# Reading a minibinder interface, one step at a time

A methionine on a strand, surrounded by other oily side chains, marks the binding site on UPF0235 protein GQ61_02030 from Candidatus Nucleicultrix amoebiphila. Facing it is a helical minibinder of 64 residues.

Target sequence: MKTTKGYKLFIRLTPRSSKDKMGEIIMDREQSYIKIYVRALPEDNKANQALISFLSKTLKVPKSNIDIITGHTSRFKVLEIQGEIKNNLALFNR

Starting binder: DEEAAERKIRSLIAIFIVLYLNGKKDEAEKAVRIARRIAEKNPGNETVRELFSRMLAIYEEAQQ

Structure prediction before any mutation:
Amino acid sequence: MKTTKGYKLFIRLTPRSSKDKMGEIIMDREQSYIKIYVRALPEDNKANQALISFLSKTLKVPKSNIDIITGHTSRFKVLEIQGEIKNNLALFNR
Amino acid sequence: DEEAAERKIRSLIAIFIVLYLNGKKDEAEKAVRIARRIAEKNPGNETVRELFSRMLAIYEEAQQ
């Protein structure tokens, strides 16, 4: 594949929250993360599924376009999301 | 190093996109401010400058 059509999103997941929501930017060892809260219990599969569902709704992309590539069992996760950043914003502005 | 600065600003662009689409405009602006500092600390890094310029263009376009 000659082109990368995905981008990486660094998040810190907090399960057992009162609602699914986007939190604030945090810094850990010079890496920025976005805090994301989900209602789901901390069992890795349930919280991970809720995270993907939340982002799918927020970004208006299919769940199949969102992969957890690092941190399946950690609060600190790296996701890969298919799609160009410009295209997503262009859709938002229309 | 150069690659670290590039990775950090690409990460901030992704965070900015997600925040803006979630309606978190003030927090999205924080992502821009952090990216600006990275670009200012890496003035000879052409890739970092180009990424920051693209981030600003996206941000300005989104405000119209």

All structures and binding outcomes here come from computation rather than measurement. At each step, a script makes two mutations in the best binder so far, the incumbent, so each outcome belongs to the pair.

## 1. Leu21Gln/Glu61Asn

Binder Leu21, in the first helix, rests against target Leu59 and Phe92; binder Glu61, in the third, grazes target Asn93. Does Leu21Gln/Glu61Asn make predicted binding better or worse?

Result: Worse. The binder sits differently, with Gln21 hydrogen-bonding to the target backbone at Phe10 and Ser32, and Asn61 making no lasting contact. The new bonds probably cannot repay the lost hydrophobic packing. The starting design stays.

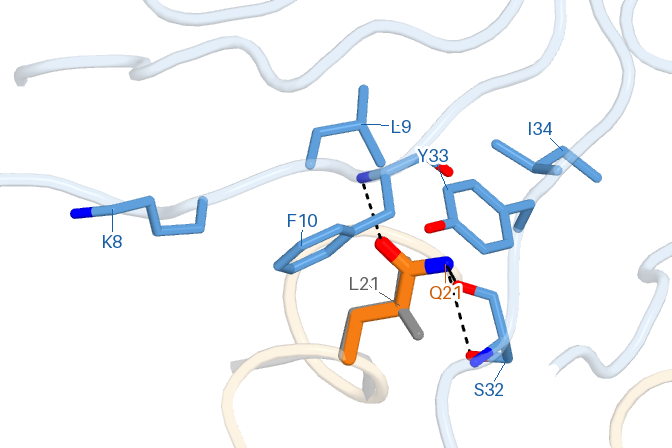
Leu21Gln near target Phe10 and Ser32, with the old binder overlaid on the new pose (old side chain gray, new orange, target blue). In every panel, a dashed line is a polar contact in that particular model; the discussion ignores those that don't recur across predictions.

## 2. Lys8Arg/Ala14Asn

On the first helix, binder Lys8 forms a salt bridge with target Glu30, and binder Ala14 touches target Tyr7. With Lys8Arg/Ala14Asn, is predicted binding increased, decreased or unchanged?

Result: Increased, and this becomes the incumbent. Arg8 keeps the bridge, while Asn14 keeps the tyrosine contact and hydrogen-bonds to the backbone of target Lys8. Binder Lys30 also gains a bond to the backbone of target Ile25. Satisfying these strand backbone groups plausibly helps.

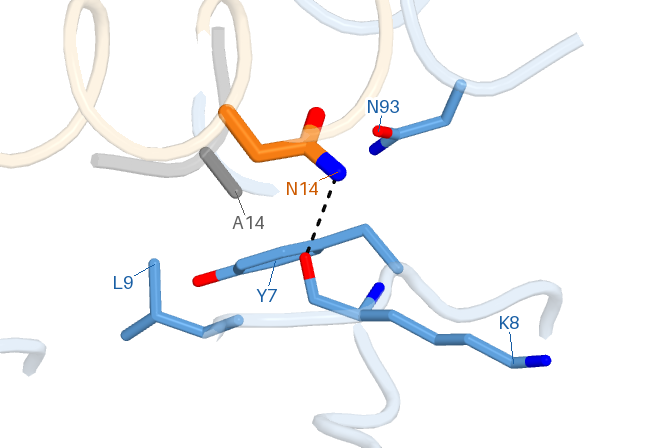
Ala14Asn beside target Tyr7, Lys8 and Leu9.

## 3. Leu21Lys/Asn22Leu

At the end of the first helix, binder Leu21 now meets target Ile85 and Leu89, and binder Asn22 meets target Met22. Is it true that Leu21Lys/Asn22Leu would impair recognition?

Result: True, predicted recognition suffers, and the incumbent stays. Leu22 reaches target Met22, Thr58 and Leu59, but Lys21 only brushes that leucine. Placing a charge by this oily patch may cost more than the added packing returns.

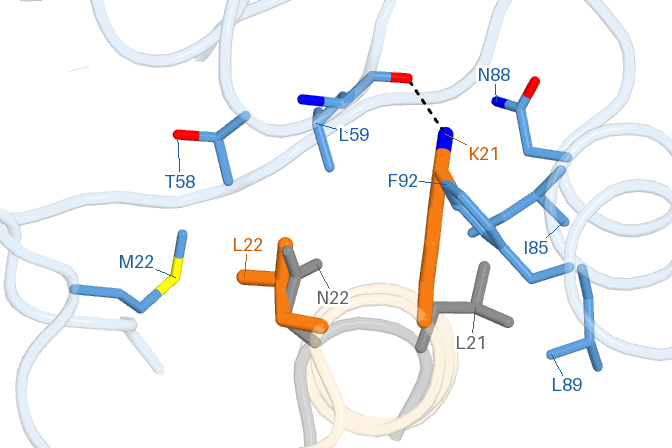
Leu21Lys/Asn22Leu among target Met22, Leu59, Ile85 and Leu89.

## 4. Ile13Val/Glu27Arg

Binder Ile13, in the first helix, touches target Phe92. Binder Glu27, in the second, lies against target Glu24 and hydrogen-bonds to the backbone of target Ile25. Should Ile13Val/Glu27Arg keep, gain or lose binding?

Result: It is expected to lose a great deal. Val13 retains its contact, but Arg27 bonds to the backbone of target Met22 and Gly23 instead, and binder Lys24 loses its own bond there. Arginine's side chain cannot accept a hydrogen bond as glutamate's does, which may explain the loss.

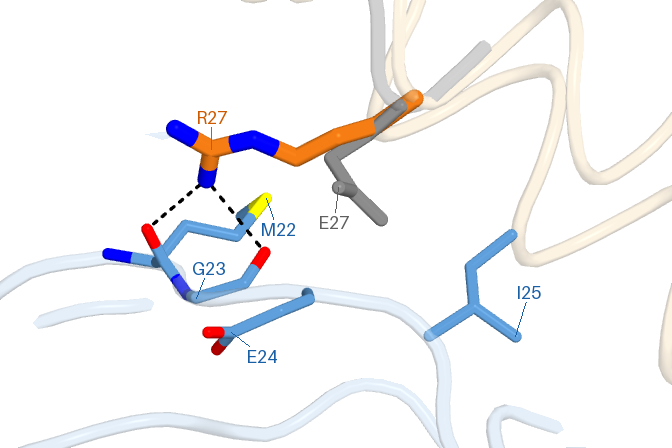
Glu27Arg beside target Met22, Gly23, Glu24 and Ile25.

## 5. Asn14Gln/Leu21Phe

Binder Asn14 engages target Tyr7 and the Lys8 backbone, while binder Leu21 contacts target Ile85 and Leu89. What does Asn14Gln/Leu21Phe do to predicted affinity?

Result: It lowers it sharply. Gln14 merely skims the strand, without the backbone bond, and Phe21 shifts to target Asn88. Each replacement is chemically similar but larger, suggesting a problem of fit.

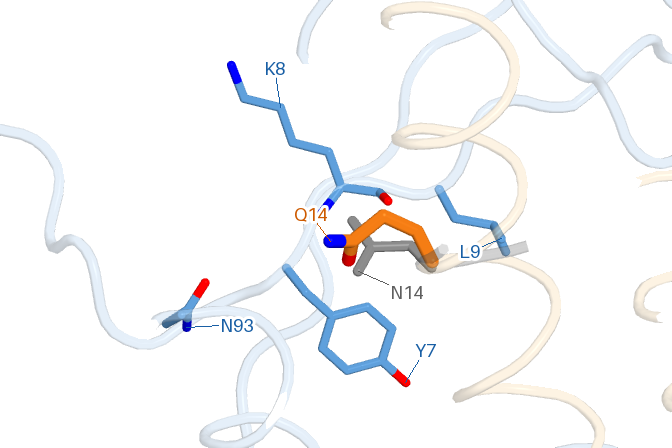
Asn14Gln near target Tyr7, Lys8 and Leu9.

## 6. Arg8Lys/Leu21Asp

Binder Arg8 pairs with target Glu30, and binder Leu21 leans on target Ile85 and Leu89. How would Arg8Lys/Leu21Asp change engagement with the target?

Result: Modelled engagement is about the same, so the incumbent stays. Binder Lys8 preserves the salt bridge, and Asp21 forms another with target Lys86. Finding a charged partner apparently compensates for the hydrophobic contacts given up.

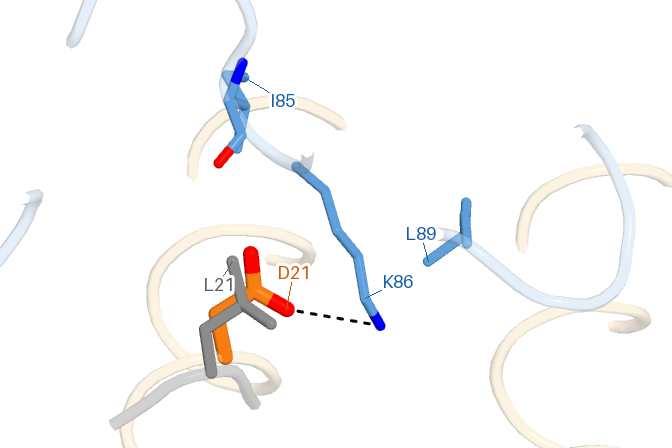
Leu21Asp with target Ile85, Lys86 and Leu89.

## 7. Ile15Lys/Asn22Asp

Midway along the first helix, binder Ile15 nestles among target Ile25, Ser32 and Tyr33; binder Asn22 touches target Met22. Does Ile15Lys/Asn22Asp bind better or worse than the incumbent?

Result: Far worse, by prediction. No reliable bound arrangement emerges, so there are no new contacts to read. A likely cause is burying lysine's charge where isoleucine fitted, though the aspartate may contribute.

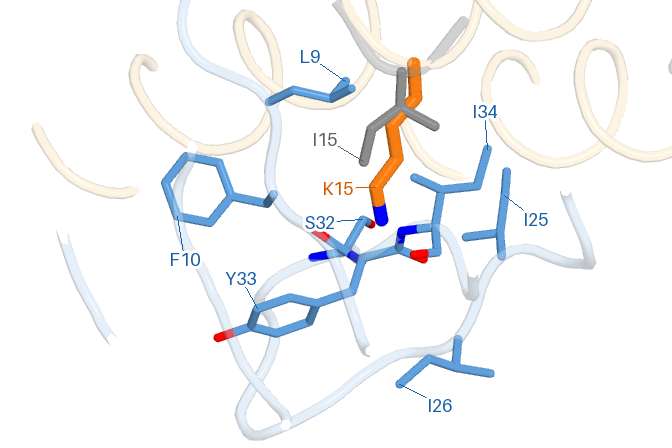
Ile15Lys overlaid on the earlier pose, near target Ile25, Ser32, Tyr33 and Ile34.

## 8. Ser11Tyr/Ile58Met

Binder Ser11, in the first helix, touches target Phe10 and hydrogen-bonds to target Gln31. Binder Ile58, in the third, meets target Leu89 and Phe92. Does Ser11Tyr/Ile58Met leave computed binding increased, decreased or unchanged?

Result: Greatly decreased. The binder adopts another pose, with Tyr11 over by target Leu59, Asn88 and Phe92, and Met58 lacking a stable partner. Tyrosine may be too large for serine's place.

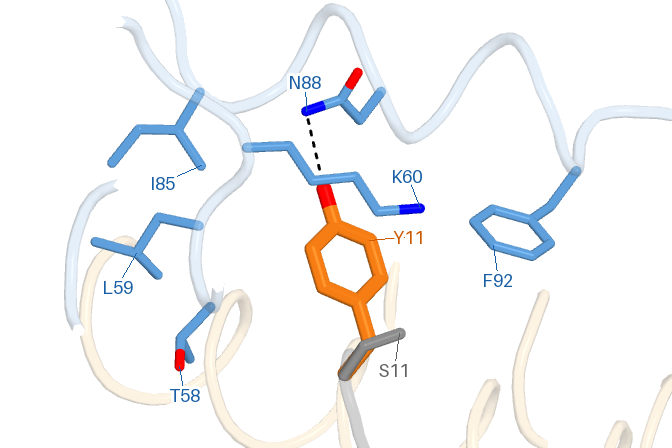
Ser11Tyr near target Leu59, Asn88 and Phe92, with the old binder overlaid on the new pose.

## 9. Tyr20Val/Lys24Met

Binder Tyr20, in the first helix, has no lasting target contact. In the following loop, binder Lys24 touches target Met22 and bonds to its backbone. Is it true that Tyr20Val/Lys24Met would impair recognition?

Result: Not true; predicted recognition improves, and both mutations join the incumbent. Met24 lies against target Met22 without the hydrogen bond, Val20 stays off the target, and binder Glu27 regains packing against target Ile25. An uncharged, flexible neighbor may suit the target's methionine, although Val20 could help indirectly.

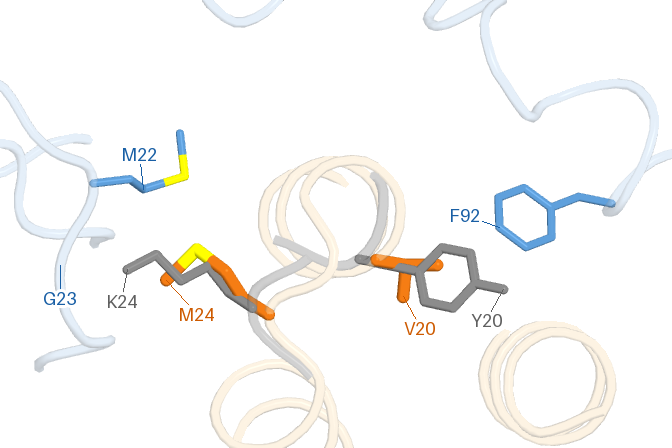
Tyr20Val/Lys24Met with target Met22, Gly23 and Phe92.

## 10. Ala35Gly/Ile38Leu

Binder Ala35 and Ile38 sit in the second helix, neither in regular contact with the target. Should Ala35Gly/Ile38Leu keep, gain or lose binding?

Result: It is expected to keep it, and the incumbent is retained. Neither new residue engages the target, which probably explains the tolerance despite some shifts in packing elsewhere.

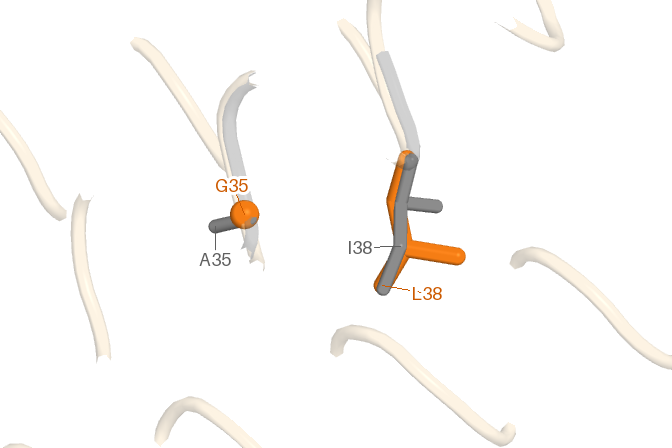
Ala35Gly/Ile38Leu, with no target residue close enough to draw.

## 11. Leu19Met/Ala31Asn

Binder Leu19, in the first helix, spans target Met22 and Ile25; binder Ala31, in the second, just reaches that isoleucine. What does Leu19Met/Ala31Asn do to predicted affinity?

Result: It lowers it greatly, leaving no trustworthy pose. Methionine may fit less snugly than branched leucine, or asparagine may be too large and polar for its surroundings.

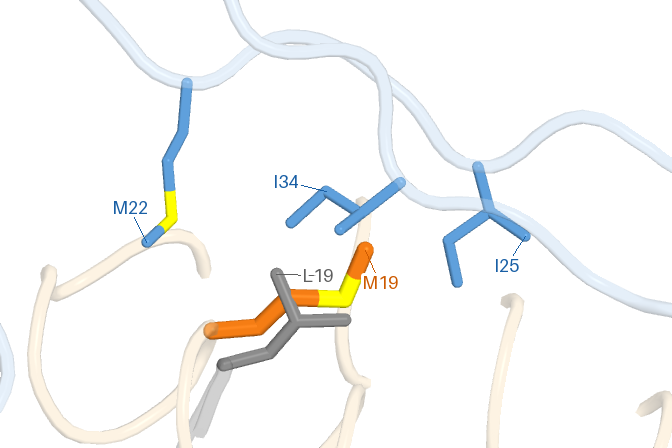
Leu19Met near target Met22, Ile25 and Ile34.

## 12. Leu12Trp/Glu61Lys

Binder Leu12, in the first helix, brushes target Ser32, while binder Glu61 has no settled partner on the target. How would Leu12Trp/Glu61Lys change engagement?

Result: It weakens modelled engagement severely. Trp12 gains packing against target Ile25 and Ser32, Lys61 remains unengaged, and binder Glu27 loses its packing against target Ile25. These contacts do not explain so large a drop.

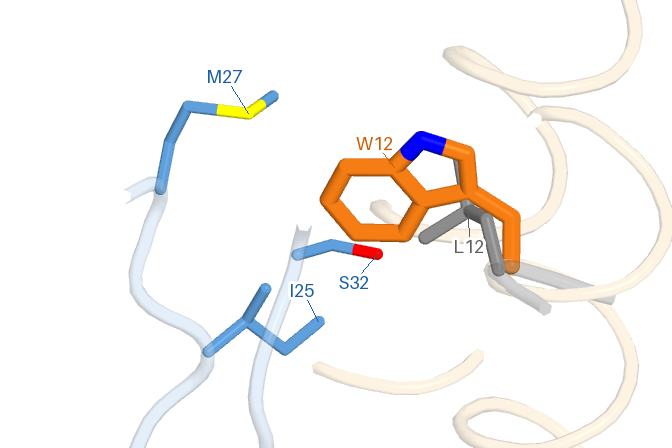
Leu12Trp beside target Ile25, Met27 and Ser32.

## 13. Asn14Leu/Leu19Met

Binder Asn14 touches target Tyr7 and bonds to the target's Lys8 backbone; binder Leu19 covers target Met22 and Ile25. Is predicted binding better or worse with Asn14Leu/Leu19Met?

Result: Far worse, with no convincing placement of the binder. Leucine's side chain cannot make asparagine's hydrogen bond, a plausible cost. Leu19Met is also suspect after step 11, but neither step tests it alone.

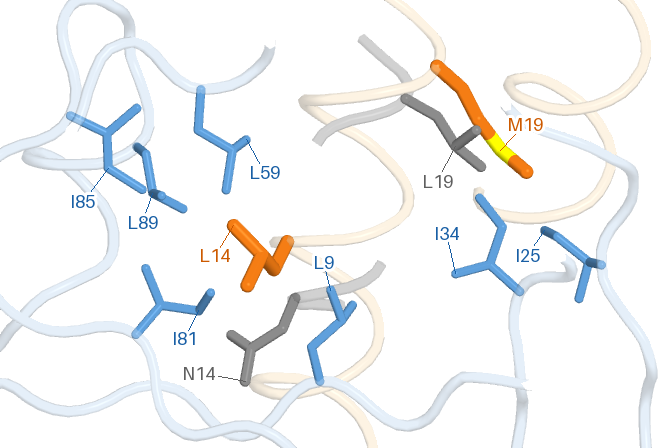
Asn14Leu/Leu19Met with target Leu9, Ile25, Ile34 and Leu59.

## 14. Ile17Gln/Val18Ser

On the first helix, binder Ile17 contacts target Phe92, and binder Val18 sits among target Leu9, Met22 and Leu59. Would you class computed binding for Ile17Gln/Val18Ser as increased, decreased or unchanged?

Result: Decreased, by a wide margin, and the pose becomes uncertain. Two polar side chains would have to shed water to face an oily surface, probably with little in return.

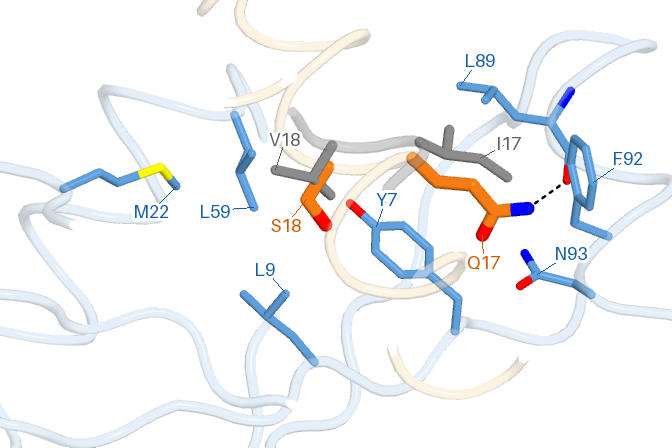
Ile17Gln/Val18Ser near target Leu9, Met22, Leu59 and Phe92.

## 15. Val20Leu/Glu27Tyr

Binder Val20 stays off the target, whereas binder Glu27 touches target Glu24 and Ile25 and bonds to the latter's backbone. Is it true that Val20Leu/Glu27Tyr would impair recognition?

Result: True, predicted recognition is badly impaired. Tyr27 rests on target Gly23 without the bond, and binder Lys30 also lets go of target Ile25. As in step 4, losing the hold on this strand seems costly.

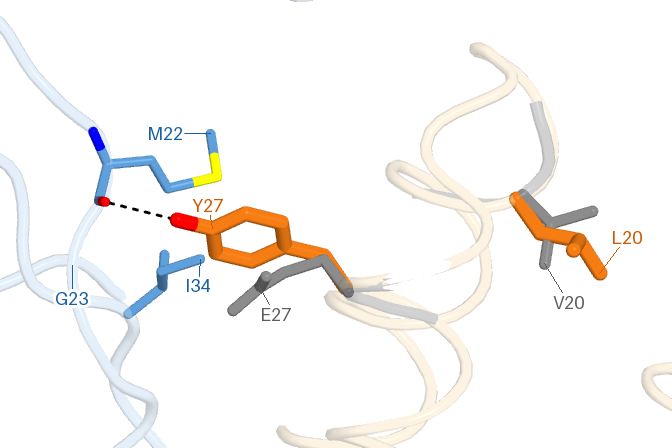
Val20Leu/Glu27Tyr near target Met22 and Gly23, with the old binder overlaid on the new pose.

## 16. Val18Trp/Glu61Ser

Binder Val18 contacts target Leu9, Met22 and Leu59; binder Glu61 makes no regular contact. Should Val18Trp/Glu61Ser keep, gain or lose binding?

Result: It is expected to lose heavily. Ser61 stays free, while Trp18 adds target Ile34, Ile36, Phe54 and Leu55 and hydrogen-bonds to target Thr58. However, binder Leu19 leaves target Ile25, and binder Arg7 takes over the salt bridge from Arg8. The bulky ring may gain its contacts by displacing the helix.

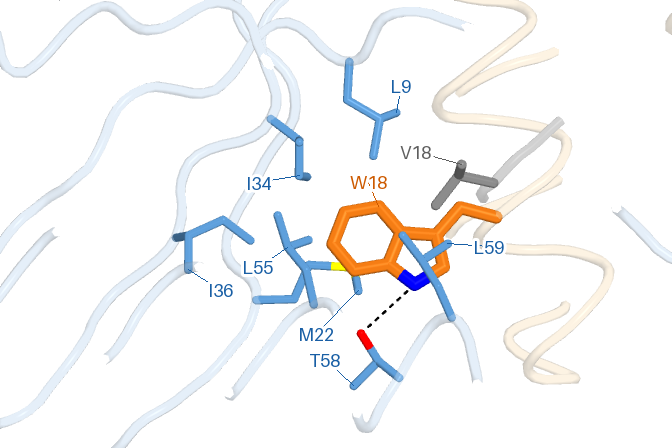
Val18Trp among target Leu9, Met22, Ile34, Thr58 and Leu59.

## 17. Glu27Leu/Glu29Ala

In the second helix, binder Glu27 holds target Glu24 and Ile25, while binder Glu29 lacks a consistent target partner. What does Glu27Leu/Glu29Ala do to predicted affinity?

Result: It lowers it. Leu27 touches target Gly23, and Ala29 remains unengaged. The bonds from binder positions 27 and 30 to the target's Ile25 backbone both disappear, which is the likely cost.

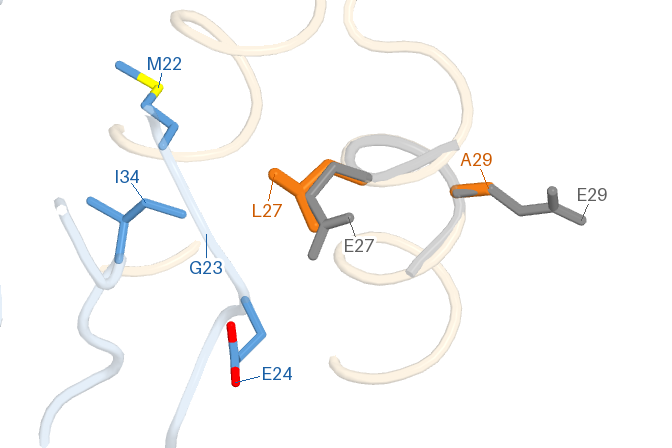
Glu27Leu/Glu29Ala near target Gly23 and Glu24, with the old binder overlaid on the new pose.

## 18. Ser11Ala/Glu27Leu

Binder Ser11 touches target Phe10 and bonds to target Gln31; binder Glu27 bonds to the target's Ile25 backbone. How would Ser11Ala/Glu27Leu change engagement?

Result: It greatly weakens modelled engagement. Ala11 touches both of serine's partners without a hydrogen bond, and Leu27 again settles on target Gly23. The steeper fall than in step 17 hints that serine's hydroxyl matters, though the variants also differ at binder position 29.

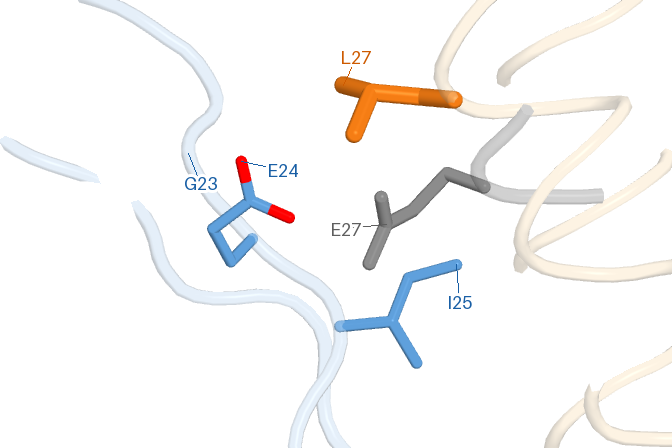
Glu27Leu beside target Gly23, Glu24 and Ile25.

## 19. Ser11Trp/Glu27Ile

Binder Ser11 meets target Phe10 and Gln31, and binder Glu27 meets target Glu24 and Ile25. Does Ser11Trp/Glu27Ile leave predicted binding better or worse?

Result: Far worse, so the incumbent stands. Trp11 still touches target Phe10 and Ile27 touches target Ile25, but both hydrogen bonds vanish, along with that of binder Lys30. Packing alone appears to be a poor substitute.

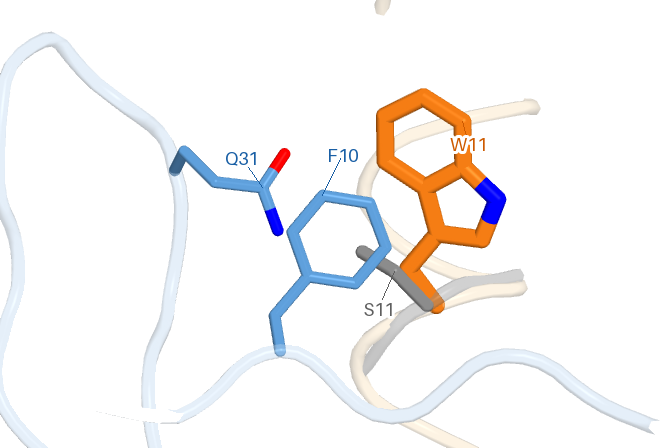
Ser11Trp beside target Phe10 and Gln31.

## What this target wants from a binder

The best design carries Lys8Arg/Ala14Asn from step 2 and Tyr20Val/Lys24Met from step 9. It is predicted to bind far better than the start, with a confidently modelled interface.

Final binder: DEEAAERRIRSLINIFIVLVLNGMKDEAEKAVRIARRIAEKNPGNETVRELFSRMLAIYEEAQQ

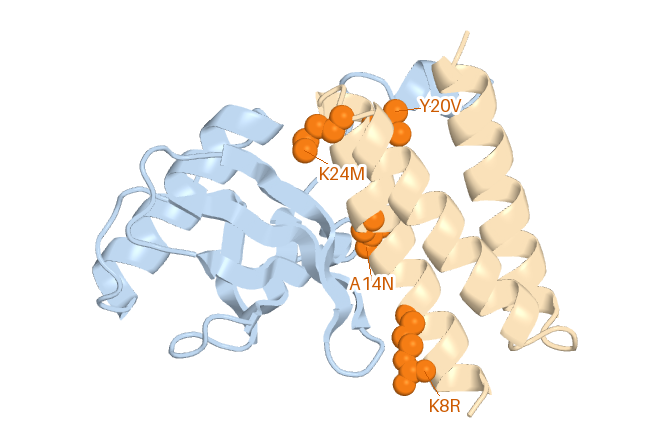
The final complex, with the target pale blue, the binder pale orange and side chains changed from the start as orange spheres.

The predictions favor a core of modestly sized hydrophobic side chains. Binder Ile15, Val18 and Leu19 cover target Leu9, Met22, Ile25, Ile34 and Leu59. Binder Ile17 and Ile58 meet target Phe92, and binder Met24 flanks target Met22.

Around that core, they favor well-placed polar groups: binder Ser11 for target Gln31, binder Asn14 for the target's Lys8 backbone, and binder Glu27 and Lys30 for its Ile25 backbone. A positive residue at binder position 8 pairs with target Glu30. Binder position 21 accommodates leucine, or an aspartate that reaches target Lys86.

Since the mutations come in pairs, single-position lessons remain inferences. Still, the predictions argue against charged or polar groups in the core, bulky aromatics at binder positions 11, 12, 18 and 21, and trading hydrogen bonds to the target's Lys8 or Ile25 backbone for hydrophobic contact.